# Fitting a nanobody to a helical patch on dihydroneopterin aldolase

How does a binder grip a surface that is both greasy and charged? This site on 7,8-dihydroneopterin aldolase from Elstera mixes leucines and an alanine with acidic side chains and arginines, spread over helices and an adjoining loop. A partner has to cover the hydrocarbon without stranding a charge away from water.

The target sequence is: MPLRPTQGLRRLYVHDLEMMADIGVYPEEKGVLQPIAVSVDLLVMETEPGADDLAAVVCYATLADEIRSLVTGTRVNLVETLADRIARLCLADGRVRTARVRVEKRAVMPDARAVGVEIERSAP

The starting nanobody is: QVQLVESGGGLVQPGRSLRLSCAASGYISSLSPMAWYRQAPGKQRELVASIFSFRGTRYADSVKGRFTISRDNGKNTVYLQMNSLKPEDTAVYYCNVIVDDYWGQGTQVTVSS

Co-folded model of the target and the binder:
Amino acid sequence: MPLRPTQGLRRLYVHDLEMMADIGVYPEEKGVLQPIAVSVDLLVMETEPGADDLAAVVCYATLADEIRSLVTGTRVNLVETLADRIARLCLADGRVRTARVRVEKRAVMPDARAVGVEIERSAP
Amino acid sequence: QVQLVESGGGLVQPGRSLRLSCAASGYISSLSPMAWYRQAPGKQRELVASIFSFRGTRYADSVKGRFTISRDNGKNTVYLQMNSLKPEDTAVYYCNVIVDDYWGQGTQVTVSS
Repeated sequence: MPLRPTQGLRRLYVHDLEMMADIGVYPEEKGVLQPIAVSVDLLVMETEPGADDLAAVVCYATLADEIRSLVTGTRVNLVETLADRIARLCLADGRVRTARVRVEKRAVMPDARAVGVEIERSAP
Repeated sequence: QVQLVESGGGLVQPGRSLRLSCAASGYISSLSPMAWYRQAPGKQRELVASIFSFRGTRYADSVKGRFTISRDNGKNTVYLQMNSLKPEDTAVYYCNVIVDDYWGQGTQVTVSS
């Protein structure tokens, strides 16, 4: 479910960002890449009125780069751990009020499109 | 395992400057996103500044234009340059590896009026 913006907030999102990840609890999964998809939905405080907001477009691309760098630069056991890390990454921008993160494994169950987790975290 | 050690805090008069350092021991990527947080007595810890791999830097509105986050990739060190300090900046300052829940012990900054 997408986040619904309220007054003064804008929804920013990247859905189904696909990549290969080193993830899993079993020793035989270590060093073996699996297909995952990452989706983020953010409620962000609006920037200065009247500015040409090319930064919002750059934010999509650089956010995706940060997520890819996080996923490829580390190994985790659980999709929950990865989702938490991505949420922290998003919320470390003070204009982000809420981050909803979904991480899906796409090759675990042949009769399901994906299995995974979705979390929601808010700035205090 | 990474250990973070903040230094450079102290007691200063309003309008003065301080430079905080955060030295990381152990292995972290020189591109790892890093942040400074602060916590004043009786308040929640708040984000002050962040430095990312690809997103550049971000600042809390209360410090924008006065504080600058930077890093020295060769020394595994992140800095917070704090100019035009105000009594409201009084807090314990913590550095943090953003994607991990890993924190230093903090360094006290006191701005006395």

Every structure and outcome here comes from computation, with nothing measured at the bench. Residues are numbered sequentially along each chain, without an antibody numbering scheme. Each round changes the template, the best nanobody so far.

## CDR2 and CDR3 against the helices

Could R55->N/D101->W give the binder a tighter hold on the target? No, the predicted hold stays similar, and the template is unchanged. In CDR2, R55 lies against the target's T62, L63 and E66 and forms a salt bridge with its D93. The shorter asparagine keeps none of this. In CDR3, tryptophan rests on the target's R88, as aspartate did. The binder's S50 and S53 gain contacts, which may help offset the loss.

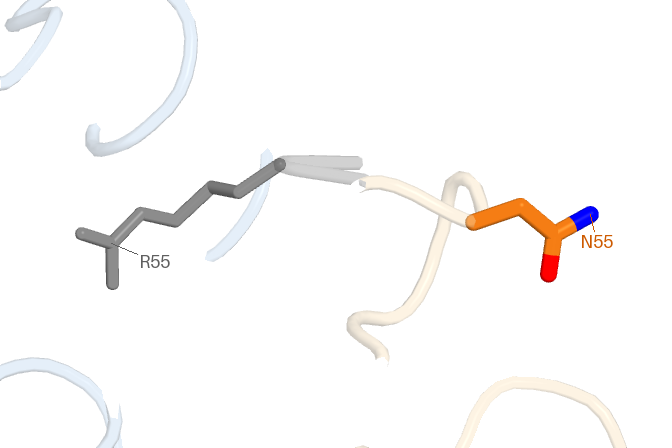
R55->N with the old binder laid onto the new pose, old side chain gray and new orange; target residues, blue in these close-ups, are too distant to appear. In every panel, a dashed line is a polar contact in that particular model; the discussion ignores those that don't recur across predictions.

Does I98->W raise binding? It doesn't; predicted binding falls sharply. I98, in CDR3, sits against the target's R88 and A92, and with tryptophan there the model cannot place the binder reliably. The indole ring is probably too bulky for a spot so near the helix.

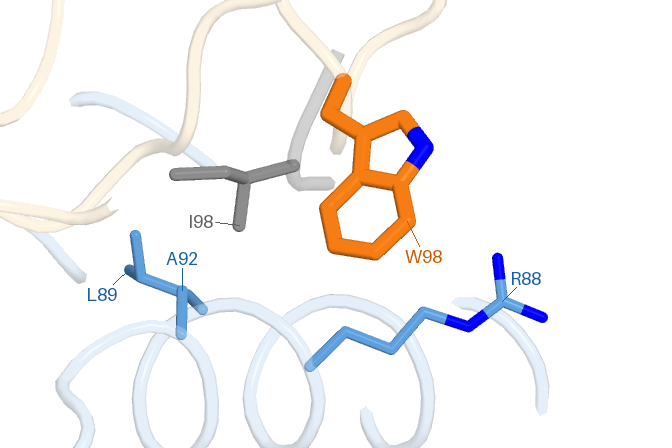
I98->W beside the target's R88, L89 and A92.

What happens to binding when the binder carries P33->S/V99->E? It probably deteriorates badly, and no dependable complex emerges. P33 in CDR1 and V99 in CDR3 both touch the target's L89, and V99 also reaches its L70. Polar groups would be poor partners for these leucines, though either change could be responsible.

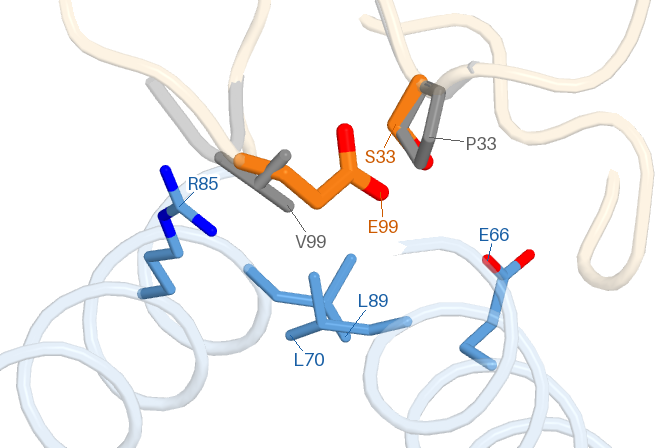
P33->S/V99->E laid onto the earlier pose, with the target's E66, L70, R85 and L89.

Would S53->H be a step backward? No, the prediction is more like standing still, so serine stays. This CDR2 position hydrogen-bonds to the target's E66 through its backbone, which histidine does equally well. The imidazole adds no contact.

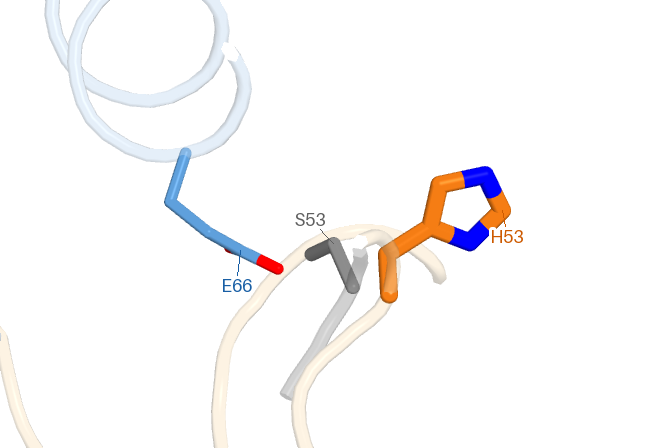
S53->H near the target's E66.

Could D100->F tighten the hold? No, the modelled hold is looser. D100, in CDR3, forms a salt bridge with the target's R85. Phenylalanine leans on that arginine but cannot pair with its charge, and the neighboring V99 loses touch with the target's L89. The ring apparently does not repay these losses.

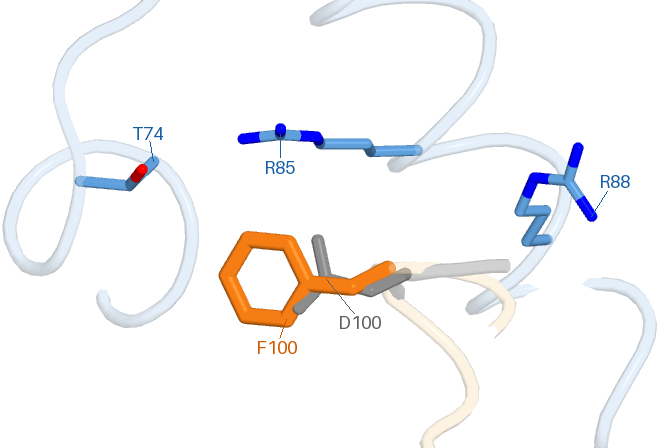
D100->F with the target's T74, R85 and R88.

Does S53->G/I98->V raise binding? It does in the prediction, and the pair enters the template. Glycine preserves the backbone hydrogen bond to the target's E66. Valine, one carbon smaller than isoleucine, still touches the target's R88 and A92 and adds a backbone hydrogen bond to R88. Around the target's D93, the binder's F52 gains contact while L47 and R55 let go. Smaller residues may let the loops settle closer, but neither change is tested alone.

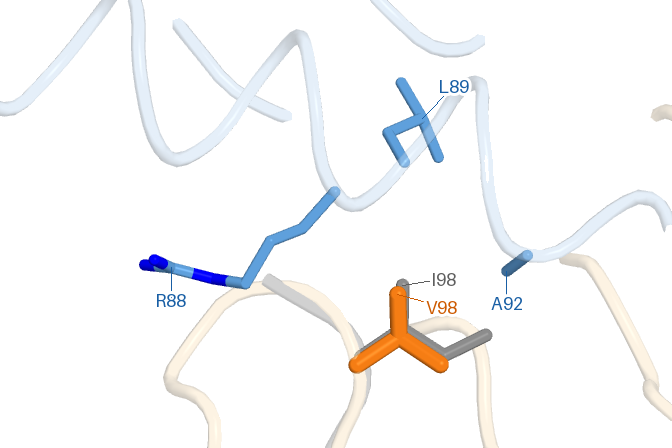
I98->V against the target's R88, L89 and A92.

## The target's A92 to R95 stretch

What happens to binding with S50->R/R58->N, both in CDR2? It probably drops steeply, as the model finds no convincing arrangement. S50 hydrogen-bonds to the backbone of the target's A92, where a long arginine may not fit. R58 pairs with the target's D93 but also lies near its like-charged R95, and asparagine removes the charge behind both effects. The damage cannot be assigned to one change.

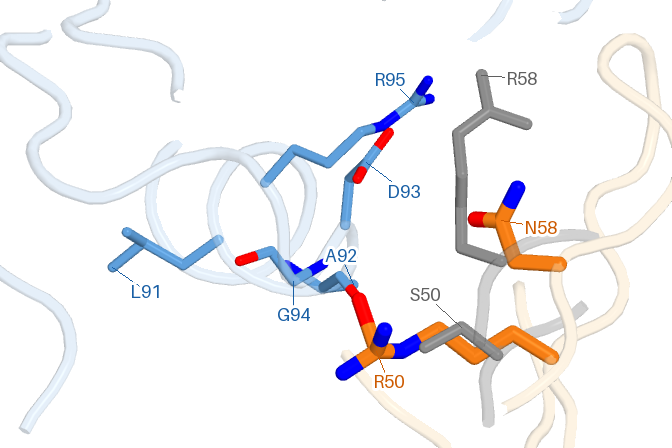
S50->R/R58->N with the target's L91, A92, D93, G94 and R95.

## CDR1 and the tip of CDR2

Would S30->D/F54->G be a step backward? Yes, predicted binding worsens greatly, leaving no reliable complex. S30, in CDR1, has no lasting contact with the target. F54, in CDR2, spreads its ring across the target's D65, E66 and S69, and glycine has nothing to cover them with. That loss is a plausible cause, although the added charge could contribute.

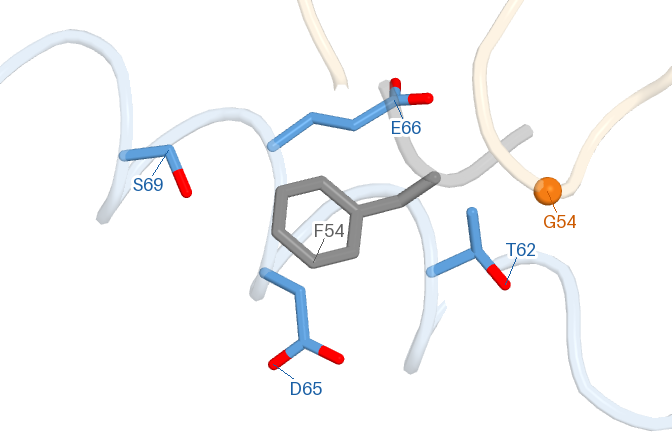
F54->G over the target's T62, D65, E66 and S69.

Could F54->L/D100->V give a tighter hold? No, the computed hold is far looser and the binder's placement becomes uncertain. Leucine is hydrophobic but lacks the flat face that phenylalanine lays on the helix, while valine cannot form a salt bridge with the target's R85. Either loss might matter.

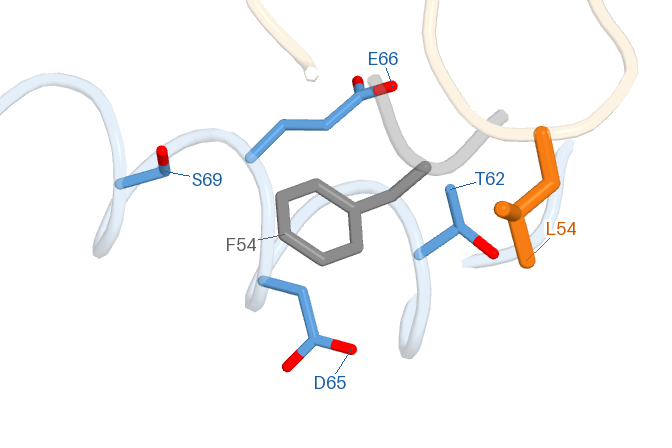
F54->L over the target's T62, D65, E66 and S69.

Does P33->E raise binding? It doesn't; it lowers predicted binding drastically, and no credible pose remains. Glutamate replaces a compact, nonpolar ring against the target's L89 with a flexible, charged arm. As with the earlier serine, the likely trouble is a polar group facing leucine, or the loss of proline's backbone restraint.

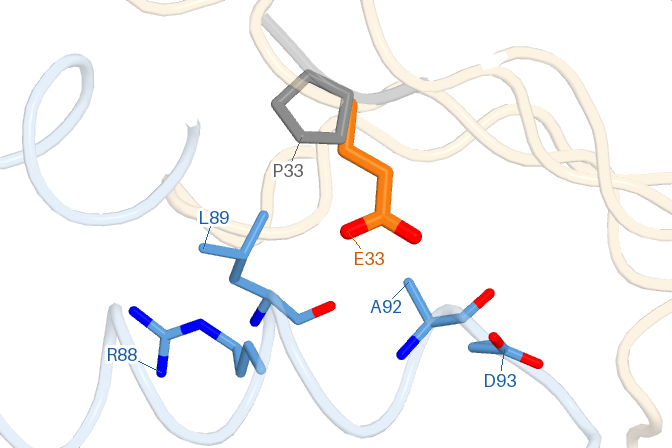
P33->E laid onto the earlier pose, with the target's R88, L89, A92 and D93.

What happens to binding with R55->N/D101->E? It probably deteriorates. Glutamate gains a salt bridge with the target's R88, but asparagine again gives up T62, L63 and E66 on the target, along with the hydrogen bond that R55 now makes to the backbone of L89. The new ion pair may not cover that cost. Still, the first round included R55->N and came out level, so the partner change or the template seems to matter.

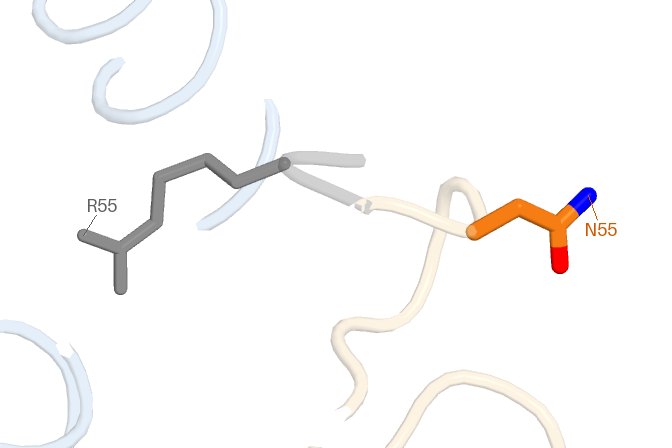
R55->N with the old binder laid onto the new pose and no target residue near enough to draw.

Would F54->G alone be a step backward? Yes, modelled binding worsens severely, again without a trustworthy pose. This change is therefore harmful even without S30->D. The ring's coverage of the target's D65, E66 and S69 likely anchors CDR2, and glycine may also loosen the loop.

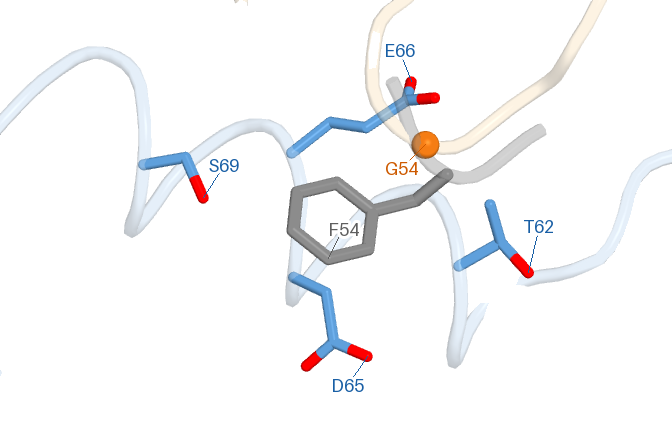
F54->G by itself, with the target's T62, D65, E66 and S69.

## The arginines of CDR2

Could R55->F/R58->E tighten the hold? No, the predicted hold is much looser, and the model cannot settle on a complex. Phenylalanine at 55 has no side-chain hydrogen bonds to offer. Glutamate at 58 might suit the target's R95, but it would put a negative charge next to the acidic D93. Their separate effects are unknown.

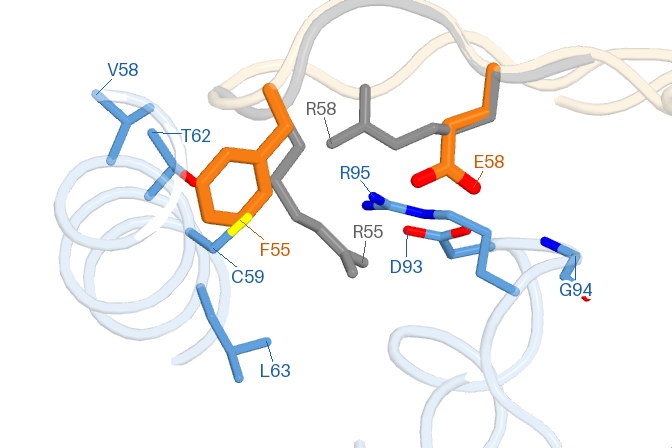
R55->F/R58->E laid onto the earlier pose, with target residues including T62, L63, D93 and R95.

Does R58->Y raise binding? It does, by prediction, and tyrosine joins the template. The salt bridge with the target's D93 goes, but so does the like-charge encounter with its R95, and the ring lies along D93, G94 and R95. A broad, neutral side chain seems to suit this mixed-charge loop. The gain comes even though the binder's F52 leaves the target's L89 and D100 loses its salt bridge with R85, so that bridge looks dispensable here.

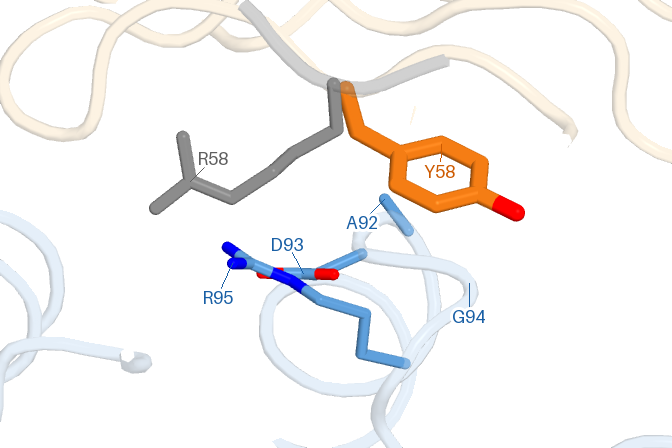
R58->Y along the target's A92, D93, G94 and R95.

## The binder's G56 and S30

What happens to binding with G56->S? It probably stays level, and the template keeps glycine. Neither residue makes a persistent contact with the target from this CDR2 position, so the hydroxyl appears to have little to do.

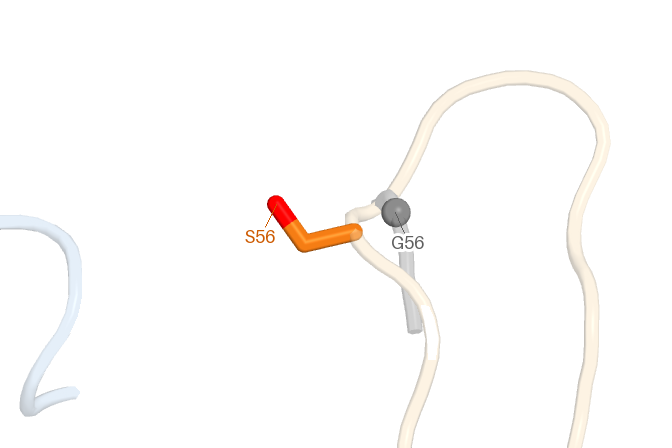
G56->S, with no target residue close enough to show.

Would S30->D alone be a step backward? Yes, predicted binding worsens. Neither serine nor aspartate engages the target, so direct contacts do not explain it. Elsewhere the binder's L47, R55 and Y58 lose touch with the target's A92, L63 and D93 respectively, while V99 regains L89, hinting at a shift in pose.

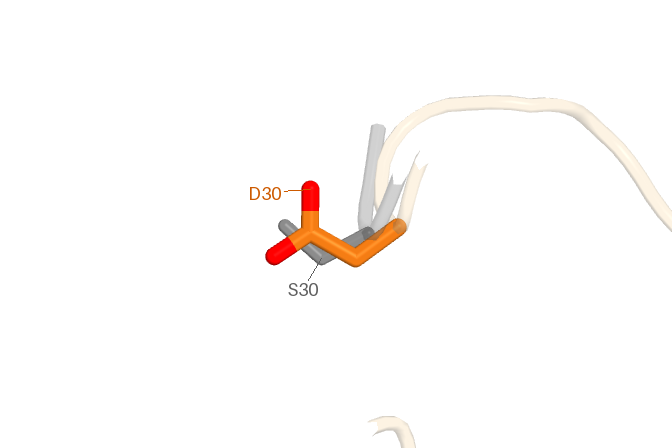
S30->D, with no target residue in drawing range.

## The whole interface

The best design carries S53->G/R58->Y/I98->V. It is predicted to bind far better than the starting nanobody, although confidence in its modelled interface is only moderate.

Its sequence is: QVQLVESGGGLVQPGRSLRLSCAASGYISSLSPMAWYRQAPGKQRELVASIFGFRGTYYADSVKGRFTISRDNGKNTVYLQMNSLKPEDTAVYYCNVVVDDYWGQGTQVTVSS

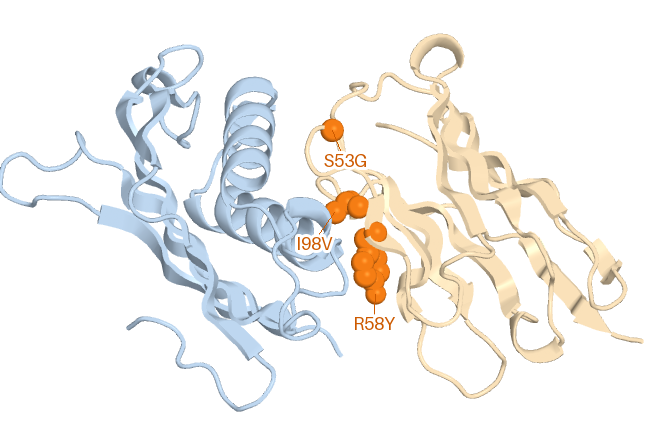
The final complex, target pale blue and binder pale orange, with side chains that differ from the start as orange spheres.

The predictions favor a binder that covers this site with aromatic rings and compact nonpolar residues. In CDR2, that means phenylalanine at 54 over the target's D65, E66 and S69, and tyrosine at 58 along its D93 to R95 loop. F52 and the small S50 meet the target's A92. Arginine at 55, reaching the target's T62, L63 and E66, is the safer choice, though never tested alone.

Facing the target's L70, R88, L89 and A92, the predictions favor proline at 33 and valines at 98 and 99, with both valine backbones hydrogen-bonded to R88. Positions 53 and 56 show some tolerance. They disfavor bulk at 98, glutamate at 33, loss of the ring at 54, phenylalanine at 100 and aspartate at 30. Salt bridges alone are a poor guide here, since both predicted improvements give one up.